# A nanobody against a Strongyloidea saposin B-type protein

The starting design was a nanobody modelled with its CDR2 and CDR3 loops against a helical surface of a saposin B-type domain-containing protein from Strongyloidea. All structures and binding changes described here were computed, not measured in the lab.

Target sequence: MQTLLTTISSILLALSSAQKDGMMCSFCMTIVANTQDAYGPAIENTTDLELLRYFQKECPRYAVKSTMLAGECEYLVSEHPLVFFRDLRTGKSPLDTCMDCGSC

Starting nanobody: DVQLVESGGGLVQPGGSLRLSCAASGFTFSTYSMGWFRQAPGKEREFIGGISKNGLFKYYAVSVKGRFTISRDNSKNTLYLQMNSLRPEDTAVYYCAAGRRPAQFSESQYDYWGQGTLVTVSS

Predicted complex (target, then binder):
């Protein structure tokens, strides 16, 4: 009884933590989806430098519509480049990518 | 006592070039995003360009894109603005600003401001 309640509480806390910032999560998933659309299957063959160059151009373009969206773009590339680029190249879903980067 | 000090302003003919510098002190320059703004007489201060703390991301107002280049040297605590192909409408006081947040077009997102340097573009 106590062990099961403790386990359920831990699962509920983990699920609650995954919901903590829906705005940044949504921005991250938009960025991932847009990148998957831009490259299609060719993303698998990109280098870190190619992806960096892509985002150096793309993040400022997001700022035309939303400075918060552009800020999330900078964050992913500046703070989580290895995880972010790996997950893009391996074709992870937008949600899984953004959970790995801490935005979801 | 934080200071941002702009320099390099002056009088230049249309089509000319100027390079502005902004020397920073009193804070850890490399942890701040930087921006350039300008204010012409009787107008609101407008965003010109911004640069992320690590220099990877550069932002430009449409009116200056392709003509102006923002850069920074974190080892010298200095922000730069290279202005090429200057036009009379570029005449303004130019300000540098420092803020902790990325992608900053709004003045309200900047914590520290310089006092400005005058650029006059005239025949």
């Amino acid at each position: 009884m106590q062990t099961l309640l403790t386990t359920i509480s831990s699962i509920l806390l983990a699920l609650s933590s995954a919901q903590k910032d829906g705005m940044m999560c949504s921005f991250c998933m938009t960025i991932v989806a847009n990148t998957q659309d831009a490259y299609g299957p060719a993303i698998e063959n990109t280098t870190d430098l190619e992806l960096l160059r892509y985002f150096q151009k793309e993040c400022p373009r997001y700022a035309v519509k939303s400075t918060m969206l552009a800020g999330e773009c900078e964050y992913l590339v500046s703070e989580h480049p290895l995880v972010f680029f790996r997950d893009l190249r391996t074709g992870k879903s937008p949600l899984d990518t953004c959970m790995d980067c801490g935005s979801c | 006592d934080v200071q941002l000090v702009e320099s390099g302003g002056g009088l230049v003919q249309p089509g000319g070039s100027l390079r502005l510098s902004c020397a920073a002190s009193g804070f850890t320059f490399s942890t701040y995003s930087m921006g350039w703004f300008r204010q012409a007489p009787g107008k609101e201060r407008e965003f010109i360009g911004g640069i992320s703390k690590n220099g990877l991301f550069k932002y430009y107002a449409v009116s200056v894109k392709g003509r102006f280049t923002i850069s920074r040297d974190n080892s010298k605590n200095t922000l730069y603005l290279q202005m090429n192909s200057l036009r009379p409408e570029d005449t303004a006081v130019y300000y540098c600003a420092a803020g902790r947040r990325p992608a900053q077009f709004s003045e309200s997102q900047y914590d520290y401001w310089g006092q400005g340097t005058l650029v006059t573009v005239s025949s």

Residues are numbered sequentially along each chain, not by an antibody scheme. In CDR2, F57 lay against the target's Q56, C59, E74 and V77. Nearby, Y59 covered target P60, A63, A70 and E74 and made a hydrogen bond to E74. The backbone of binder L56 bonded to target Q56, and binder K53 formed a salt bridge with target E79. In CDR3, P102 rested on target G71, F105 met target A63 and T67, and the backbone of A103 bonded to target E74.

Each step applied one or more edits to the running best, which was initially this design.

## The CDR2 loop

Step 1 was N54->G + L56->P. N54 had only grazed target S78, while L56 had its backbone hydrogen bond to target Q56. In the prediction, the variant looked like a worse binder than the running best, and it was set aside. It could not be placed reliably on the target. Proline restricts the backbone and lacks an amide hydrogen, whereas glycine adds flexibility, so either edit could have disturbed the loop.

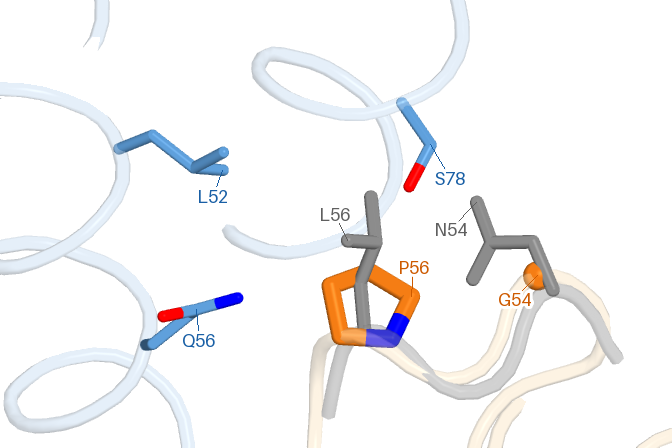
N54->G + L56->P near target L52, Q56 and S78, with old side chains in gray, new ones in orange and target residues in blue. The close-ups each come from a single predicted structure, whose polar contacts are dashed; some don't hold up in repeat predictions, and the text doesn't count them.

Step 2, K58->T, changed a residue that lay between the two aromatic rings of CDR2 and just brushed target P60. With this edit, the design was predicted to rank above the running best as a binder, and T58 was carried forward. Threonine touched P60 just as lightly, so the contacts did not explain the gain. Its branched side chain may have favored an extended backbone beneath the neighboring rings.

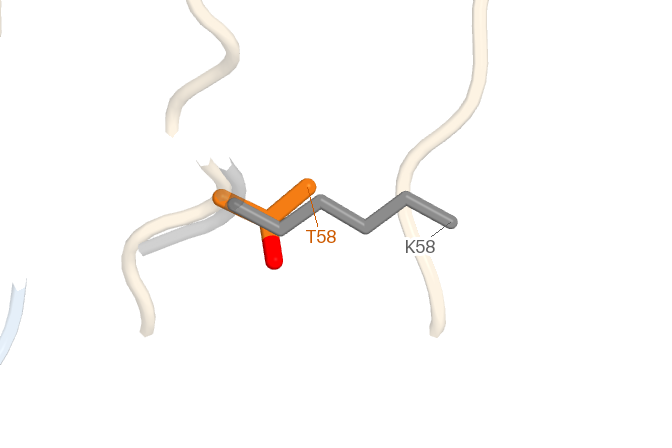
K58->T in the binder, with no target residue close enough to be drawn.

## The CDR3 tip and the aromatic rings of CDR2

Step 3 was A103->V, at an alanine that by then made only glancing contact with target T67, A70 and E74. The edit was computed to be favorable for binding and joined the running best. Valine merely skimmed T67, but binder Q104 gained a hydrogen bond to that threonine, while binder K53 lost its salt bridge to target E79. The benefit may have come from a small shift in how the loop sat.

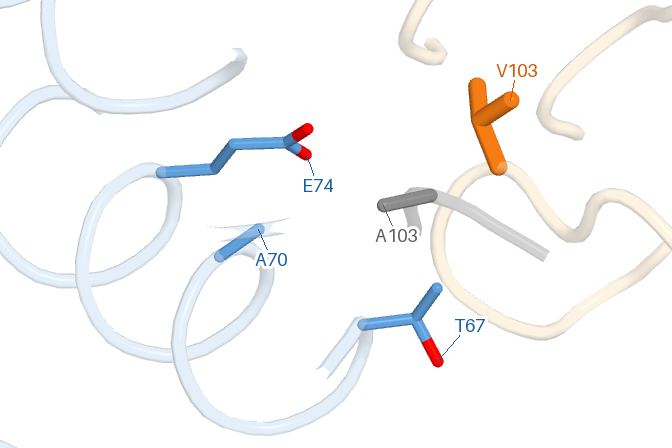
A103->V beside target T67, A70 and E74.

Step 4 combined F57->W + Y59->H. F57 had nestled among target F55, Q56, C59, E74 and V77, and Y59 had covered target P60 and A63 while bonding to E74. The modelled variant looked like a far worse binder than the running best and was dropped. No dependable binding arrangement emerged. Tryptophan may have been too bulky, or histidine too short to replace the tyrosine hydroxyl, but the two effects could not be separated.

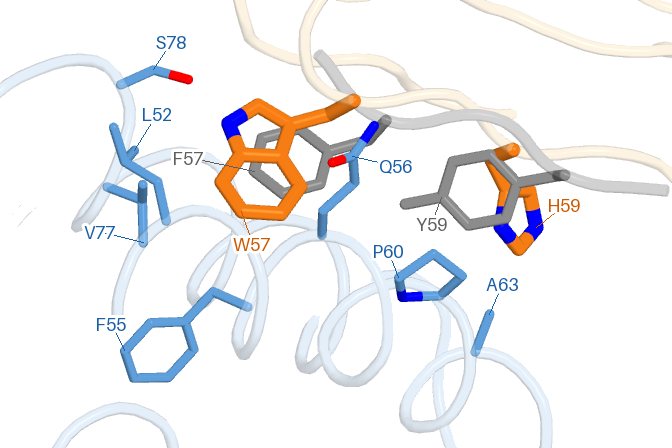
F57->W + Y59->H among target residues including F55, Q56, P60, A63 and V77.

Step 5, Q104->E, put an acid in place of the amide that bonded to target T67. With Q104->E, the design was expected to rank alongside the running best as a binder, so the glutamine stayed. Glutamate kept the bond to T67. The two side chains have similar reach, and both can accept a hydrogen bond from a hydroxyl, which probably made them interchangeable here.

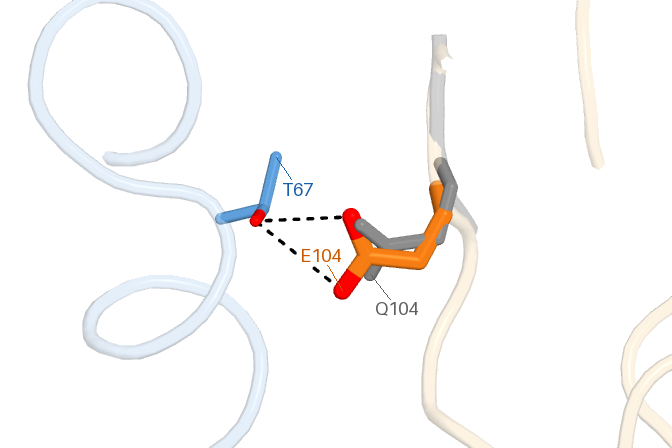
Q104->E next to target T67.

Step 6 was Q104->R + S106->A. Q104 had held the bond to target T67, and S106 had no lasting contact with the target. The pair was predicted to be strongly unfavorable for binding and was not kept. The variant's position on the target was uncertain. Arginine was a plausible cause, being longer, positively charged and a hydrogen bond donor, although it was never tried alone.

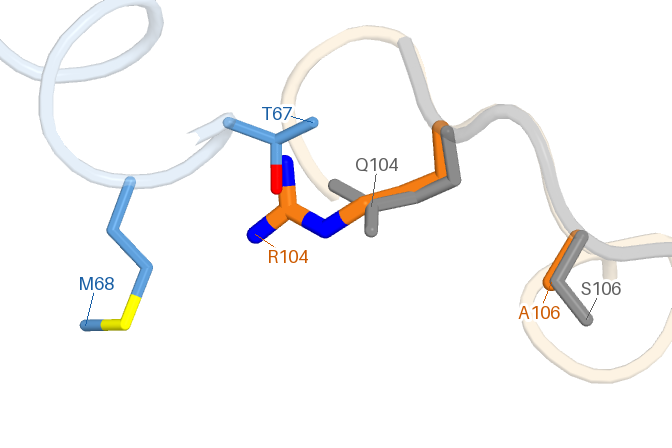
Q104->R + S106->A, shown with target T67 and M68.

Step 7, F57->I, replaced the ring seated among target F55, Q56, C59, E74 and V77. By computation, this variant looked like a much worse binder than the running best, and F57 remained. No trustworthy pose was found. Hydrophobic character alone seemed insufficient, perhaps because a shorter, branched side chain could not cover the surface that a flat ring did.

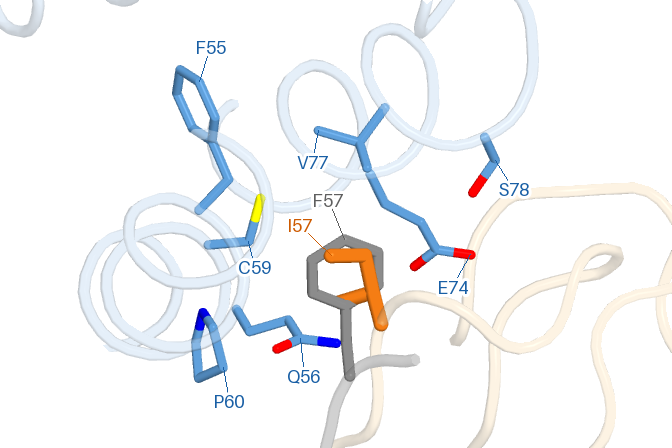
F57->I amid target residues including F55, Q56, C59, E74 and V77.

## The rim at target S78 and the flanks of CDR3

Step 8 brought together N54->S + S106->A + S108->E. In the running best, N54 made a hydrogen bond to target S78, while neither serine consistently touched the target. With these edits, the design was predicted to rank below the running best as a binder, and it was discarded. S54 only brushed S78, and binder L56 came to lie against that target residue. Losing the hydrogen bond may have mattered, but the CDR3 edits could also have contributed.

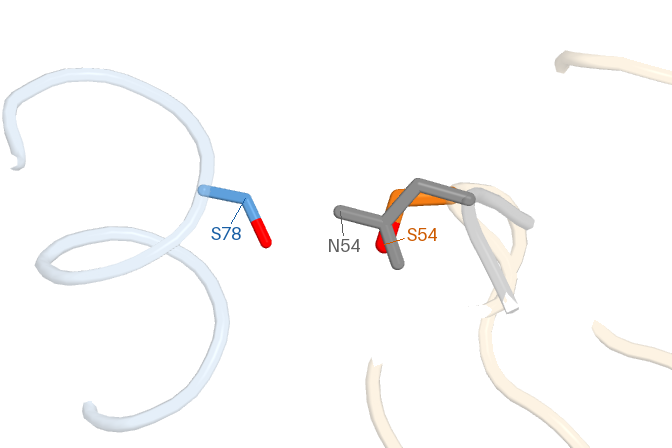
N54->S beside target S78.

Step 9 was N54->D + S106->N + E107->A. Of the old residues, only N54 engaged the target steadily, through its bond to S78. The combination was computed to be favorable for binding, and all three edits entered the running best. D54 preserved the bond, while N106 and A107 stayed out of regular contact. Aspartate may have been a better acceptor for the serine hydroxyl, or the other edits may have helped shape CDR3. The contacts did not distinguish these explanations.

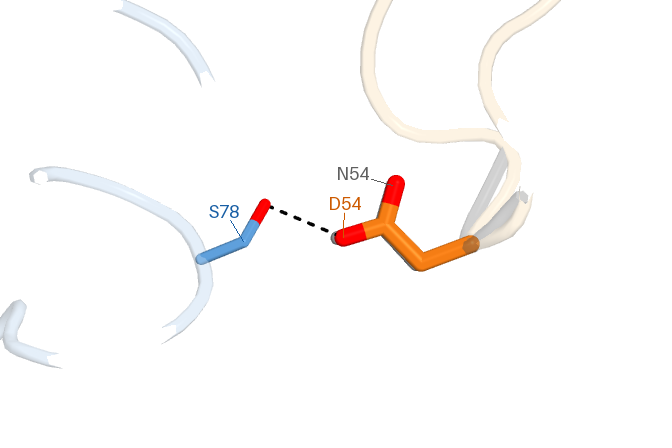
N54->D next to target S78.

Step 10 paired G99->I + Q104->E. G99 had no persistent contact with the target, and Q104 still bonded to target T67. The modelled variant looked like a better binder than the running best and replaced it. E104 both bonded to T67 and pressed against it, while I99 remained off the interface. Because Q104->E alone had appeared neutral, the isoleucine may have helped by stiffening CDR3. That earlier comparison preceded the edits of step 9, however, so the credit remained uncertain.

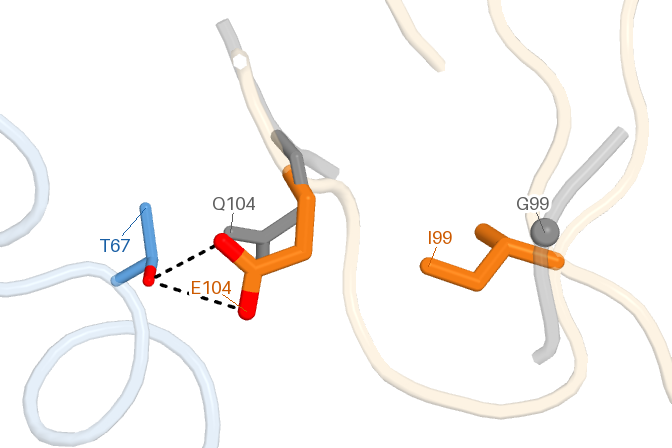
G99->I + Q104->E, shown with target T67.

## The central patch and its border

Step 11 was L56->V + Y59->N. The L56 backbone had bonded to target Q56, and Y59 had lain across target P60, A63 and E74, with a hydrogen bond to E74. With this pair, the design was expected to rank far below the running best as a binder, and neither edit was retained. No reliable complex was obtained. Asparagine has neither the ring nor the reach of tyrosine, a likely handicap, though valine may also have altered the loop.

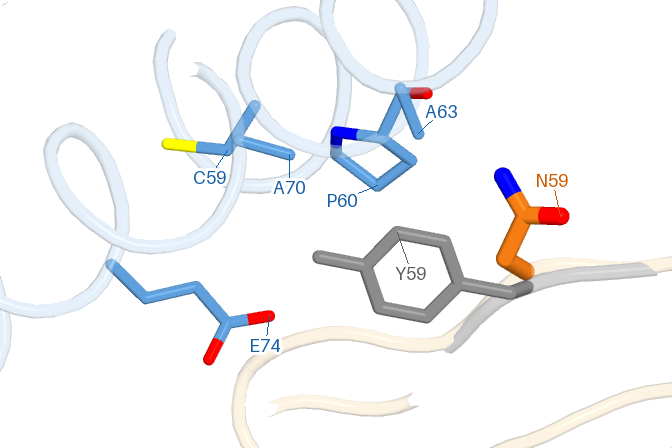
Y59->N, laid onto the earlier design's pose, near target C59, P60, A63, A70 and E74.

Step 12, F57->N + V103->N, changed both loops. F57 had occupied its site among target F55, Q56, C59, E74 and V77, while V103 had just reached target T67. The edits were predicted to be highly unfavorable for binding and were left behind. The variant had no well-defined placement. Exchanging a closely fitted ring for a small polar amide seemed the likelier cause, but the edit at 103 was not examined separately.

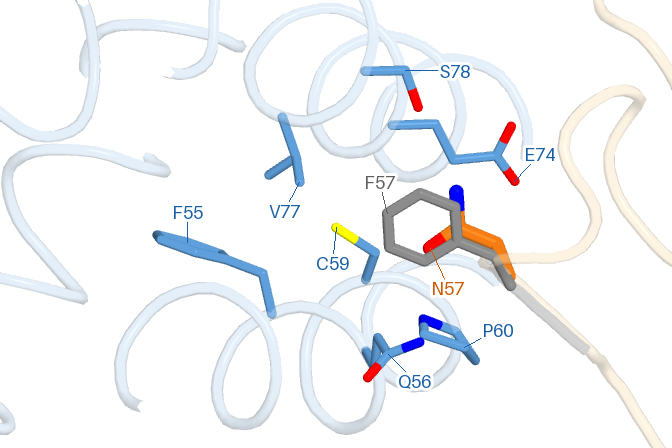
F57->N, superposed on the earlier design's pose, with target residues including F55, Q56, C59, E74 and V77.

Step 13 was D54->Y, at the aspartate that bonded to target S78. In the prediction, the variant looked like a worse binder than the running best, so D54 stayed. Tyrosine lay against target S78 and E79 and made its hydrogen bond to E79 instead. The broader contact apparently did not make up for losing a short link to S78.

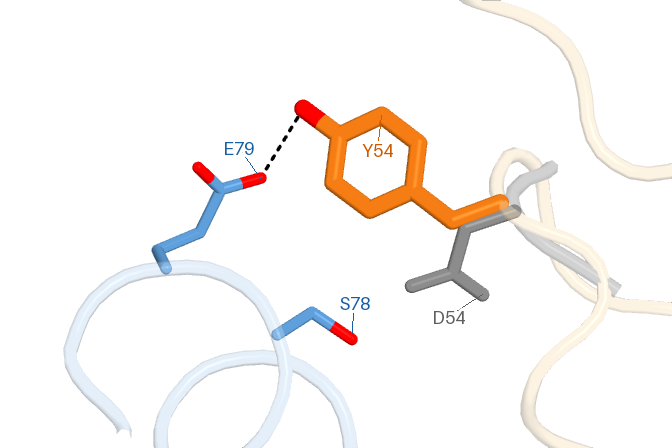
D54->Y beside target S78 and E79.

Step 14, F57->Y, added a hydroxyl to the ring held by target F55, Q56, C59, E74 and V77. With F57->Y, the design was computed to rank far below the running best as a binder, and it was set aside. Its pose was too uncertain for contacts to be read. The site may have lacked either room for the hydroxyl or a partner to repay the cost of removing it from water.

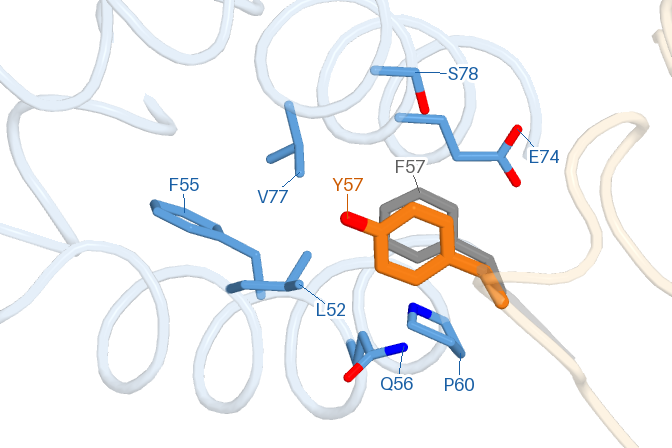
F57->Y, laid onto the earlier design's pose, near target residues including L52, F55, Q56, E74 and V77.

Step 15 was Y59->W, replacing the tyrosine that covered target P60, A63 and E74 and bonded to E74. The edit was predicted to be very unfavorable for binding, and Y59 was retained. The variant could not be positioned with confidence. Tryptophan is aromatic and can donate a hydrogen bond, but its wider ring and differently placed donor probably could not reproduce the fit of tyrosine.

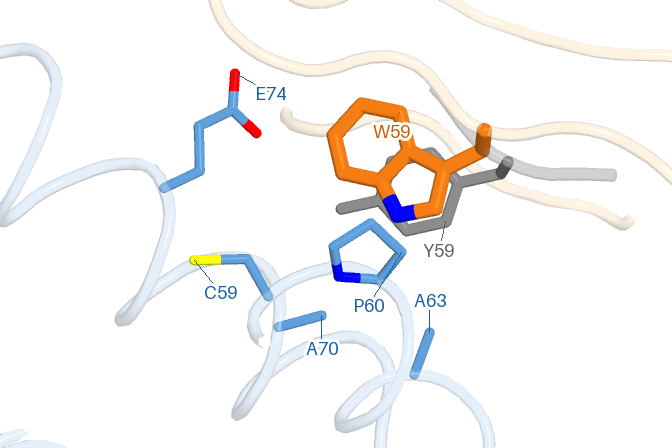
Y59->W among target C59, P60, A63, A70 and E74.

Step 16, D54->R, lengthened the side chain that bonded to target S78 and reversed its charge. The modelled variant looked like a far worse binder than the running best and was not adopted. Arginine nevertheless lay against S78, bonded to its backbone and formed a salt bridge with target E79, and binder L56 also settled against S78. These contacts did not explain the loss. Confining a long, flexible side chain may have been costly, as may placing a positive charge beside binder K53.

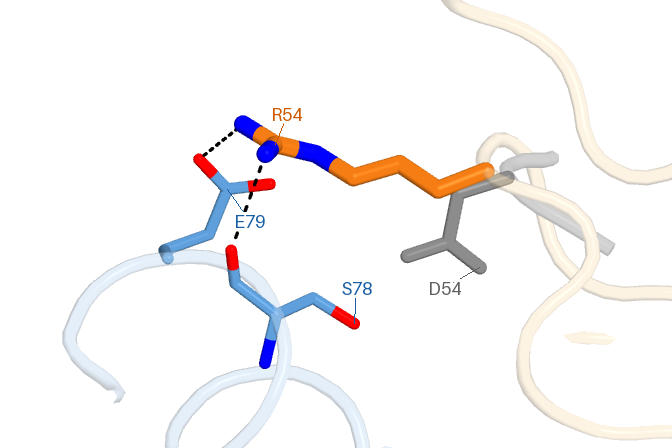
D54->R next to target S78 and E79.

## The interface as a whole

The best design overall was the one from step 10: DVQLVESGGGLVQPGGSLRLSCAASGFTFSTYSMGWFRQAPGKEREFIGGISKDGLFTYYAVSVKGRFTISRDNSKNTLYLQMNSLRPEDTAVYYCAAIRRPVEFNASQYDYWGQGTLVTVSS

It carried N54->D + K58->T + G99->I + A103->V + Q104->E + S106->N + E107->A. It was predicted to be a far better binder than the starting design, and its interface was modelled with confidence. The salt bridge between binder K53 and target E79, lost in step 3, was present again.

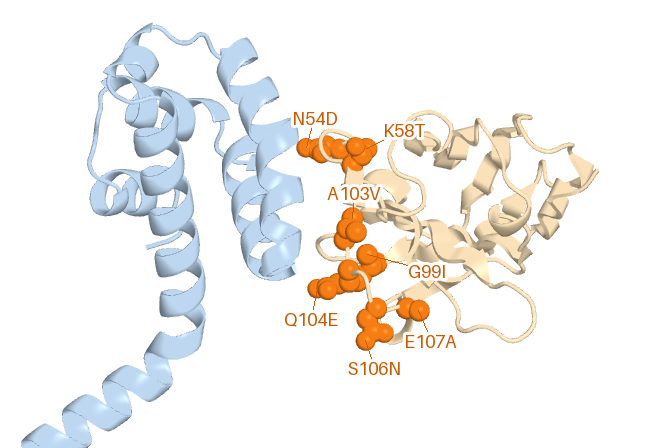
The whole final complex, with the target in pale blue, the binder in pale orange and side chains that differ from the start as orange spheres.

The predictions favored an interface carried by two aromatic residues of CDR2. Binder position 57 called for phenylalanine against target F55, Q56, C59, E74 and V77, with neither isoleucine nor tyrosine an adequate substitute. Position 59 favored tyrosine, lying over target P60 and A63 and bonding to E74. Every variant that altered either ring fell sharply in predicted binding.

Around that core, the predictions favored a short hydrogen bond acceptor, aspartate or asparagine, at binder position 54 facing target S78, and glutamate or glutamine at 104 facing target T67. Threonine at 58 and valine at 103 each helped despite scant direct contact. Binder P102, F105 and the L56 backbone completed the interface, though none of these residues was edited alone. The predictions argued against resizing the two central rings and against large side chains at 54, even those that added contacts. Less certainly, since each came with another edit, they also disfavored proline at 56 and arginine at 104.